# Designing a nanobody against acetophenone carboxylase

The target was acetophenone carboxylase from a Deltaproteobacteria bacterium, and the sequence used may be one domain of the enzyme.

Target sequence: MNHPLRENMDIATVDGADWIRCTRCQHRYCRADQDWRQFAKVRLLPPTQAGQLMSVLSGDYLLRQHYCPSCAVLLDTDFVEEKKNG

Starting nanobody: QVQLQESGGGLVQAGGSLRLSCAASGSISSFNTIDWDRQAPGKQRELVATIFKLGPTLYADSVKGRFTISRDNAKNTVYLQMNSLKPEDTAVYYCNAERTDYYGELKSYWGQGTQVTVSS

Co-folded model of the target and the binder:
């Protein structure tokens, strides 16, 4: 039985356990009660690729992208602050 | 425990080519992803290329069209073919592989790096 979680992700029962998986290639990221972001491929891009003006004014930020490690579908994109100022 | 060993670096003139190799001590087919990263003096480490488990590849914009990542599962080796090299490509190049272990933890393995120097 499959329950959609978000675009390209569902929760599926396999052998009596619930898994978060990729709907494109059926890669299993993790158990349903875990944070799937910790099991995705992460790319960190420098501020110059993300638009330099906003990064300079707000502190040092990196663009962070999460991908399915099997099929490379992009799962999400966000910003993360560099450790310099906490 | 997987060990990664890079080779193939060296000195090359601008416009030249090099092929880097990353030999693994165990099966590379078990990894989720395998990357090439580089770091030049005074600069942040840059992800150069990734090969994903099912075969898709991604490249940094700065190398797209010039570099090609590939792998040979039978030889447990990943390659980076670098063509049309520029002085800006000068860096230490690292091989990095990631997989999820039995306990559900993401494990990352790094080589020691190989120096690439491109003269103008």
């Amino acid at each position: 039985m499959n329950h959609p979680l978000r675009e390209n992700m569902d929760i599926a029962t396999v052998d009596g356990a619930d898994w978060i998986r990729c709907t494109r290639c059926q890669h299993r990221y993790c158990r349903a009660d875990q944070d799937w972001r910790q099991f995705a491929k992460v790319r960190l891009l420098p501020p110059t690729q993300a638009g330099q003006l906003m990064s300079v004014l707000s502190g040092d930020y990196l663009l962070r992208q999460h991908y399915c490690p099997s099929c490379a579908v992009l799962l999400d994109t966000d910003f993360v602050e560099e450790k310099k100022n906490g | 425990q997987v060990q990664l060993q890079e080779s193939g670096g060296g000195l090359v003139q601008a416009g030249g080519s090099l092929r880097l190799s990353c030999a693994a001590s165990g099966s590379i087919s078990s990894f989720n992803t395998i990357d090439w990263d580089r770091q030049a003096p005074g600069k942040q480490r840059e992800l150069v290329a990734t090969i994903f488990k099912l075969g898709p590849t991604l490249y940094a914009d700065s190398v797209k069209g010039r570099f090609t990542i590939s792998r040979d599962n039978a030889k447990n080796t990943v390659y980076l073919q670098m063509n049309s090299l520029k002085p800006e490509d000068t860096a230490v190049y690292y091989c990095n592989a990631e997989r999820t272990d039995y306990y559900g933890e993401l494990k990352s393995y790094w080589g020691q790096g190989t120096q690439v120097t491109v003269s103008s």

Each chain is numbered sequentially, without an antibody numbering scheme. All structures and binding outcomes here were computed rather than measured.

The site on the target combined strands carrying K41, R43 and Y67 with a loop running from C68 to A72. In the starting model, the binder's CDR2 lay against that loop, while binder D35 and E98 formed salt bridges with target K41. Each variant was built on the best design so far, called the template, and compared with it.

## CDR2 and the target's cysteine loop

L54K scored below the starting design. The binder's leucine had packed against target C25, S70 and C71. Lysine kept the backbone hydrogen bond to S70 but lost C25, and neighbouring binder K53 lost its backbone bond to target P69. A flexible, charged side chain probably covered the cysteines less well.

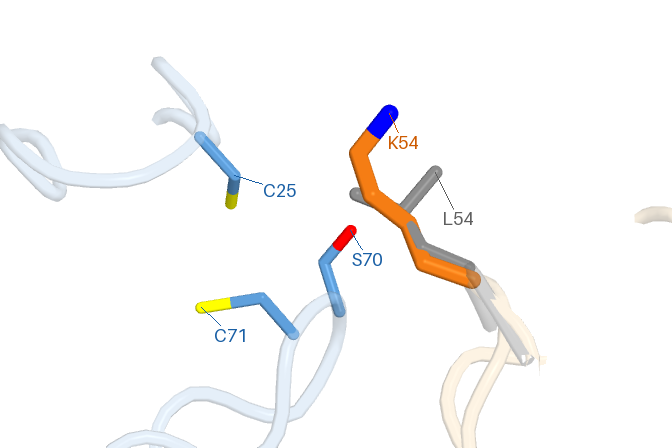
L54K beside target C25, S70 and C71, with the old side chain gray, the new one orange and target residues blue. These views use one predicted model apiece and draw its polar contacts as dashes; some don't hold up in repeat predictions, and the text doesn't count them.

F52W was also expected to reduce affinity. The binder's phenylalanine had touched target K41, Y67, C68, P69 and A72. Tryptophan hydrogen-bonded to the C68 backbone but gave up the K41 and P69 packing, and the backbone bonds of binder K53 and L54 disappeared. The larger ring may have pushed the loops out of register.

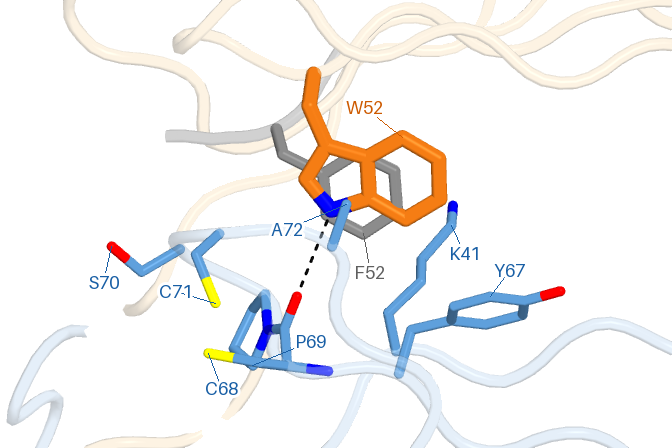
F52W with target K41 and the Y67 to A72 segment.

With T50G/L58V, predicted affinity decreased sharply, and no reliable binding pose emerged. Binder T50 had only grazed target K41, whereas L58 had rested on target R43 and Y67. Both mutations removed side-chain bulk, possibly leaving this face underpacked, but their effects could not be separated.

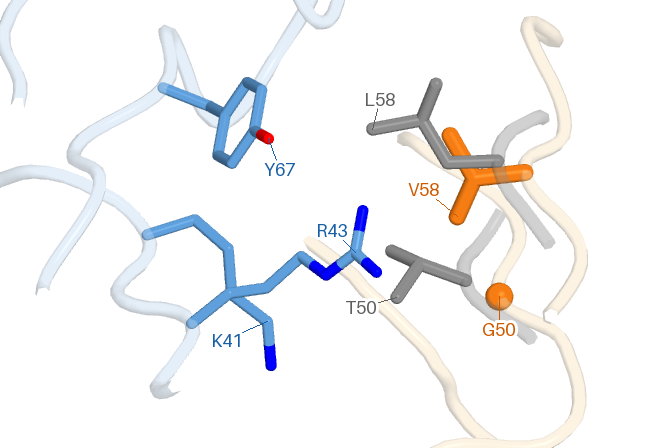
T50G/L58V with target K41, R43 and Y67.

F52L/P56V scored far below the template and could not be placed with confidence. It removed both the binder's aromatic ring beside target Y67 and P69 and the rigid proline against target A72. Either change might have disturbed the fit of CDR2.

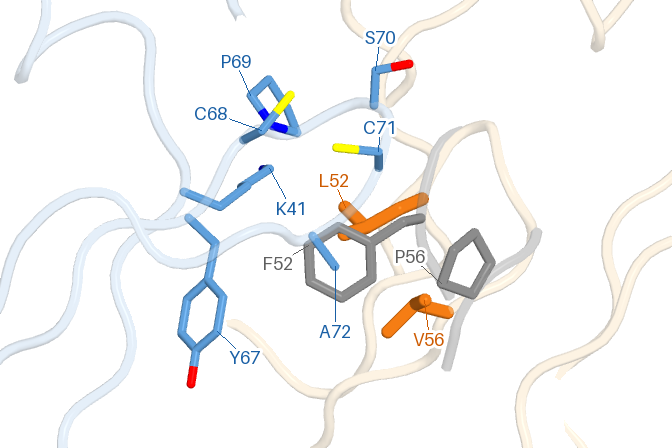
F52L/P56V with target K41 and Y67 to A72.

## Around target F39 and K41

D35G/E105K was expected to be a stronger binder and became the template. Glycine gave up the salt bridge to target K41, which binder T50 and L106 now packed against. Binder position 105, previously just brushing target F39, packed on it as lysine and hydrogen-bonded to target Q38. Removing acidic groups may have allowed a better fit, though neither mutation was tested alone.

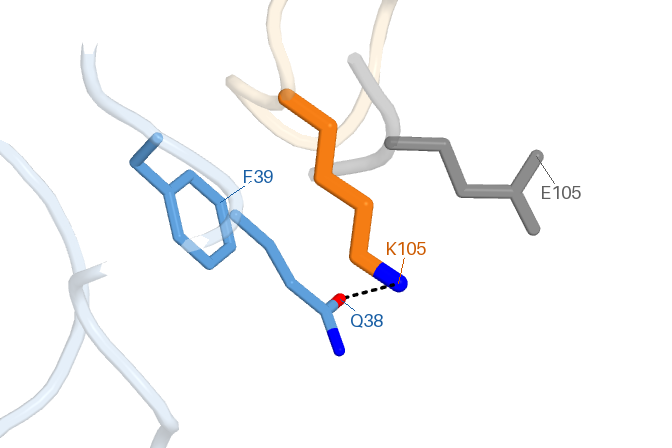
E105K beside target Q38 and F39.

Predicted affinity increased again with L106P, which was carried forward. The binder's leucine had touched target F39, A40, K41 and P69, whereas proline sat against Q38 and F39. Binder K105 lost its contacts, but N96 gained a hydrogen bond to target K41, and K53 recovered its backbone bond to target P69, lost in the previous variant. Proline restricts the backbone and may have held CDR3 in a shape that seated the other loops better.

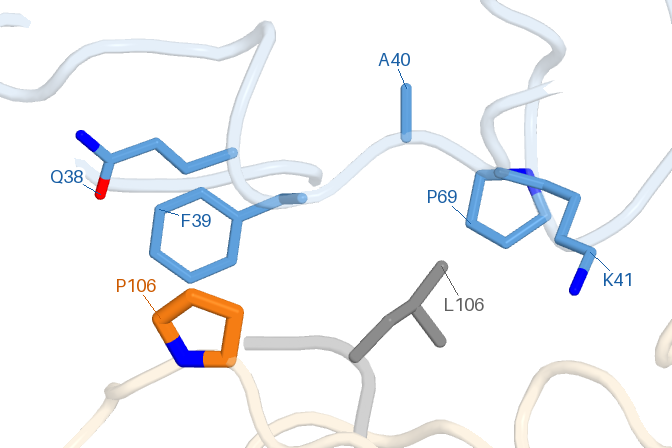
L106P with target Q38 to K41 and P69.

## Contacts across the CDRs

T33S/L54Y was expected to be a much weaker binder than this new template, and its pose was uncertain. Serine removed a methyl group from a binder residue that had packed on target K41 and P69. Tyrosine put a large ring where leucine had met target C25 and C71. This pair alone could not show which mattered.

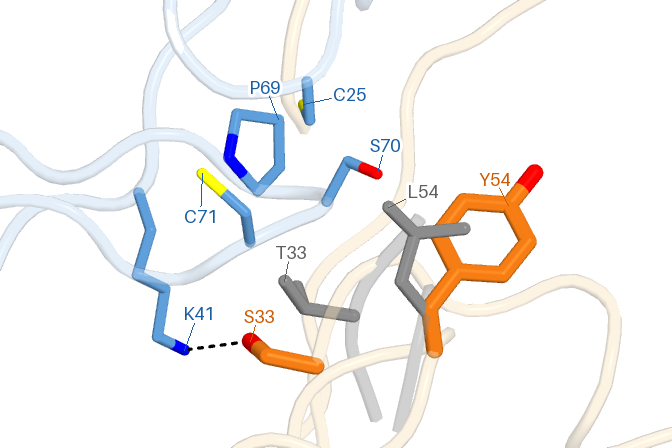
T33S/L54Y with target C25, K41 and P69 to C71.

T33Y/E98N scored below the template. Tyrosine still packed on target K41 and P69, but neutral asparagine lost the salt bridge to K41, and binder K53 lost its backbone bonds to the target loop. The missing charge was a plausible cause, as was crowding by the ring.

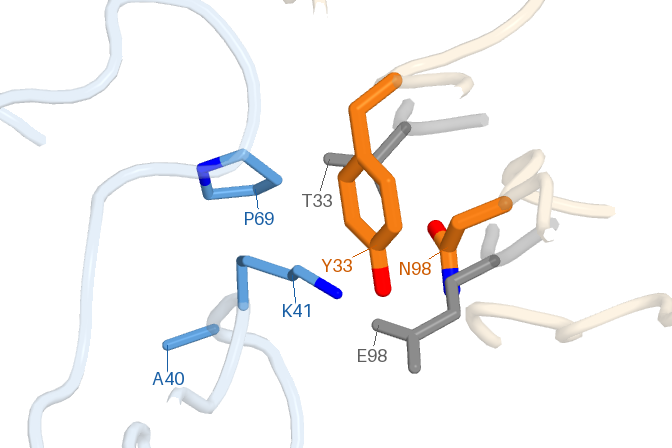
T33Y/E98N with target A40, K41 and P69.

For G35D/T100I, predicted affinity decreased. Aspartate restored the original salt bridge to target K41, and isoleucine packed on target F39 as threonine had. However, binder N96 lost its hydrogen bond to K41, and K53 lost its bond to target S70. Aspartate may have competed with N96 for the lysine, although an effect of isoleucine could not be excluded.

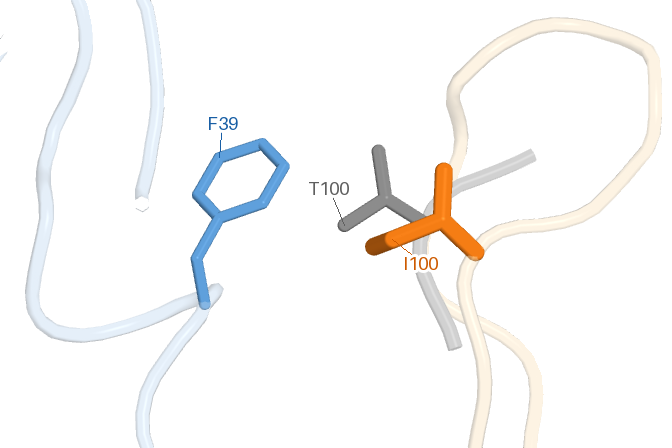
T100I beside target F39.

P106I was expected to reduce affinity. Like the earlier leucine, the binder's isoleucine touched target F39, A40 and P69 rather than Q38, and binder K53 lost its backbone bonds to P69 and S70. Both aliphatic residues thus fared worse than proline, suggesting that loop shape mattered more here than hydrophobic reach.

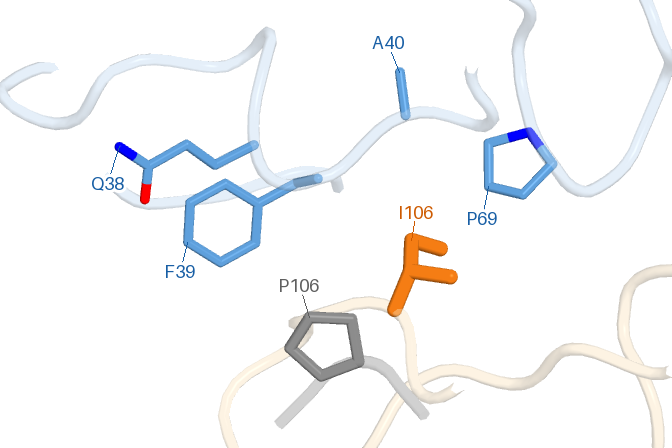
P106I with target Q38, F39, A40 and P69, the old binder overlaid on the new pose.

L58Y/R99Y scored far below the template. Binder position 58 traded its packing on target Y67 for packing and a hydrogen bond with target R43, while framework L47 and Q44 lost touch with target R43 and L62, respectively. Binder position 99 made no lasting contact as either residue. The bulkier Y58 may have displaced the framework, or Y99 may have reshaped CDR3.

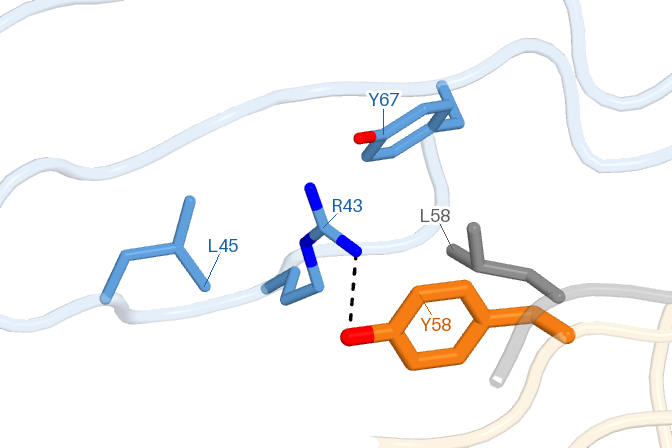
L58Y with target R43, L45 and Y67.

## The CDR2 turn and its neighbours

K53E left predicted affinity essentially unchanged, and the template was kept. The binder's glutamate preserved the backbone bonds to target P69 and S70 and added a hydrogen bond to S70. Tolerance of a charge reversal suggested that this position worked mainly through its main chain.

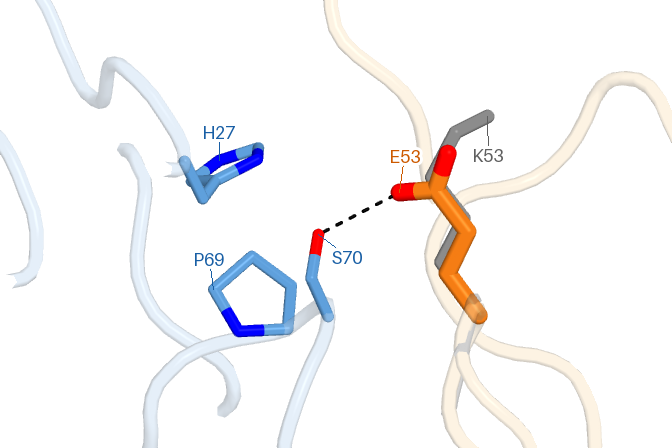
K53E with target H27, P69 and S70.

T33S/P56G was expected to reduce affinity greatly, and no dependable pose was found. It trimmed the binder's contact with target K41 and P69 and removed the proline lying on target C71 and A72. Glycine may also have loosened the turn, but the mutations were not separated.

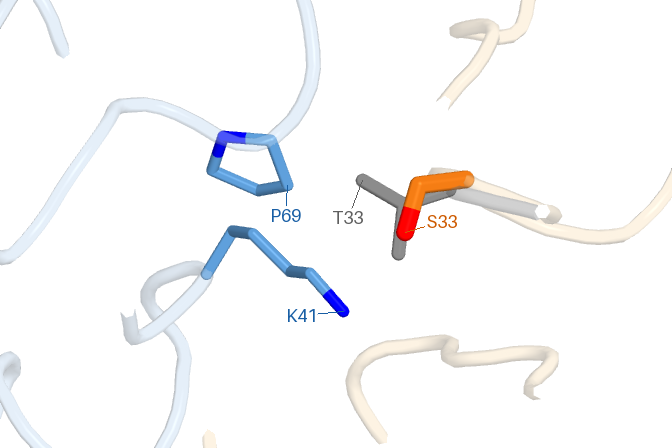
T33S with target K41 and P69, the variant overlaid on the earlier design's pose.

L54F scored far below the template, leaving the binder's position unresolved. Phenylalanine is hydrophobic like leucine, so the surface formed by target C25, S70 and C71 seemed to select for shape as well. A broad, rigid ring probably could not fit there.

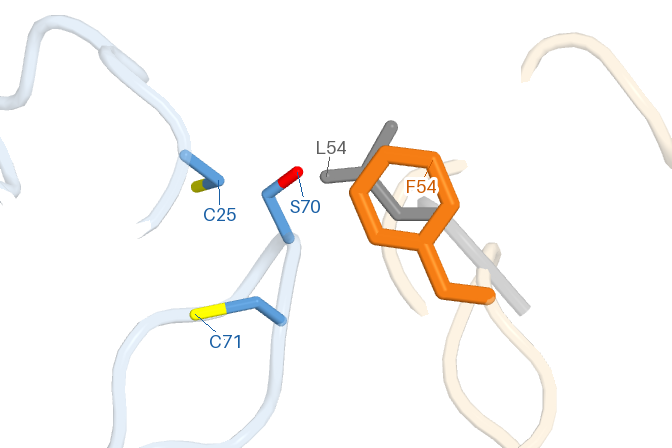
L54F beside target C25, S70 and C71.

With F52I/P106L, predicted affinity decreased steeply, and the model settled on no convincing pose. Leucine at binder position 106 had already scored below proline, yet had been compatible with a defined pose. That cast suspicion on the branched isoleucine, which probably could not reproduce the phenylalanine's flat packing against target Y67 and P69.

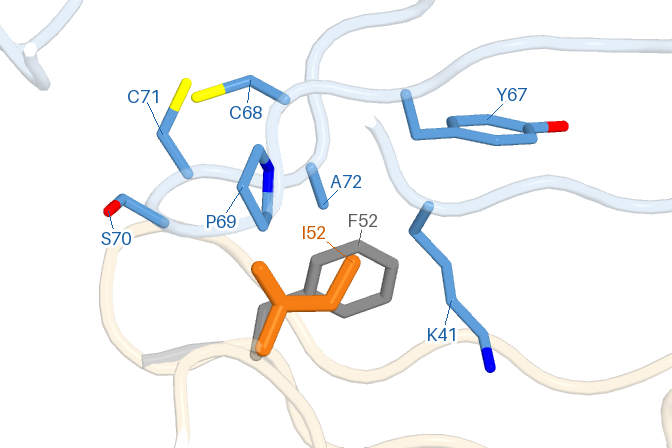
F52I with target K41 and Y67 to A72, the variant overlaid on the earlier design's pose.

Y59F scored about level with the template and was not adopted. The binder's tyrosine had scarcely reached target R43, and phenylalanine made a backbone hydrogen bond to it. That bond brought no evident gain, and the hydroxyl appeared dispensable.

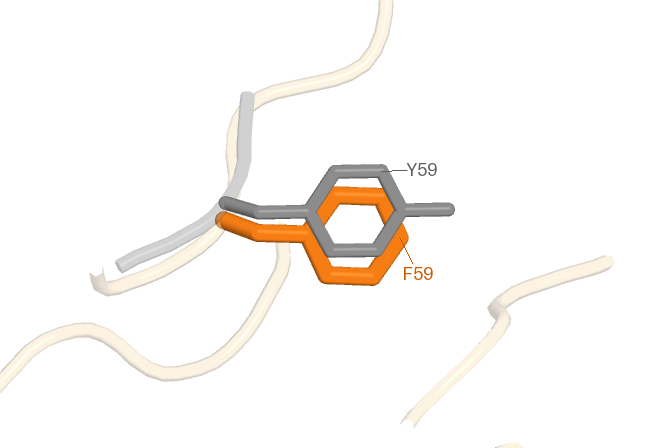
Close-up of Y59F, with no target residue near enough to be drawn.

F52Y/P56R was expected to be a far weaker binder, and it adopted a different pose. The close packing of binder F52 and P56 on the target loop gave way to glancing contacts, Y52 with target K41 and R56 with target P69. Either the added hydroxyl or the long, charged arginine may have been hard to accommodate.

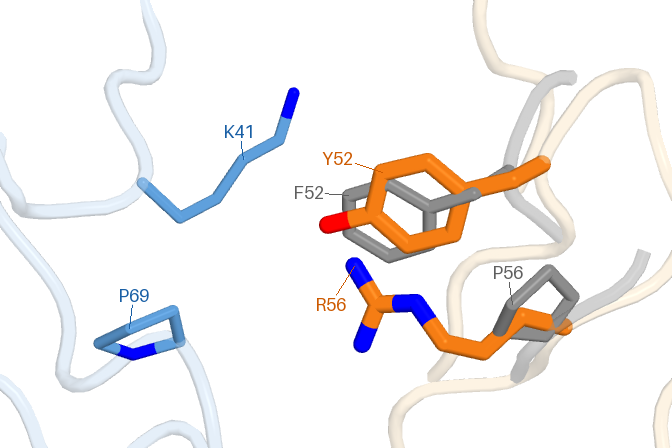
F52Y/P56R with target K41 and P69, the old binder overlaid on the new pose.

G55V decreased predicted affinity sharply and yielded no trustworthy pose. The binder's glycine had hardly touched target S70, so lost contacts did not explain the result. Glycine permits backbone angles that valine resists, and the turn may have needed those angles or lacked room for a side chain.

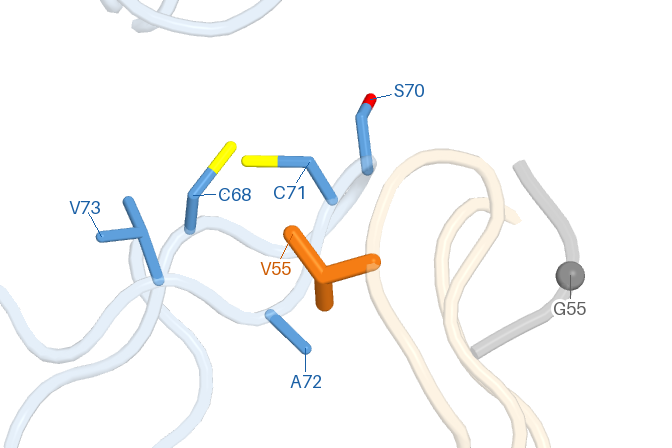
G55V with target C68 and S70 to V73, the variant overlaid on the earlier design's pose.

L54Y on its own scored far below the template, again without a credible pose. As with phenylalanine, the ring probably fitted poorly where the binder's leucine had met target C25, S70 and C71. This mutation was therefore enough to account for the T33S/L54Y result, leaving the effect of T33S unknown.

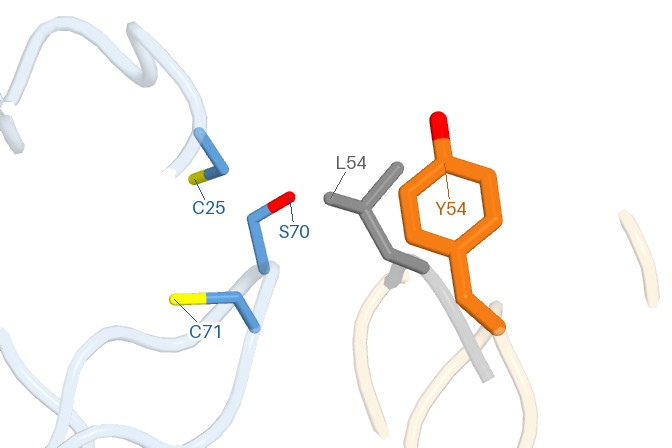
L54Y beside target C25, S70 and C71.

## The interface as a whole

The best design carried D35G/E105K/L106P. It scored far above the starting nanobody, and its interface was predicted with confidence.

Final nanobody: QVQLQESGGGLVQAGGSLRLSCAASGSISSFNTIGWDRQAPGKQRELVATIFKLGPTLYADSVKGRFTISRDNAKNTVYLQMNSLKPEDTAVYYCNAERTDYYGKPKSYWGQGTQVTVSS

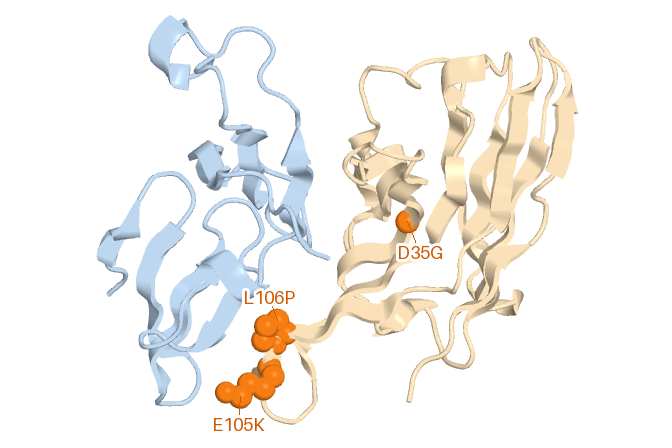
The final complex, with the target pale blue, the binder pale orange and side chains that differ from the start shown as orange spheres.

The predictions favored a CDR2 closely fitted to the target's C68 to A72 loop. That meant phenylalanine at binder position 52, leucine at 54 against the cysteines, and glycine at 55. Binder position 53 supplied backbone hydrogen bonds and accepted either charge. Binder T33, P56 and L58 provided surrounding packing, although they were only changed in pairs with other residues.

At target K41, the favored arrangement combined a salt bridge from binder E98 with a hydrogen bond from N96, leaving glycine at 35. Beside target Q38 and F39, proline at binder position 106 was preferred to leucine or isoleucine. Binder K105 remained but made no steady contact in the final model.

The predictions argued against aromatic rings or lysine at binder position 54, tryptophan at 52 and valine at 55. They also gave little reason to add a hydrogen bond or salt bridge at the expense of the existing fit between the loops.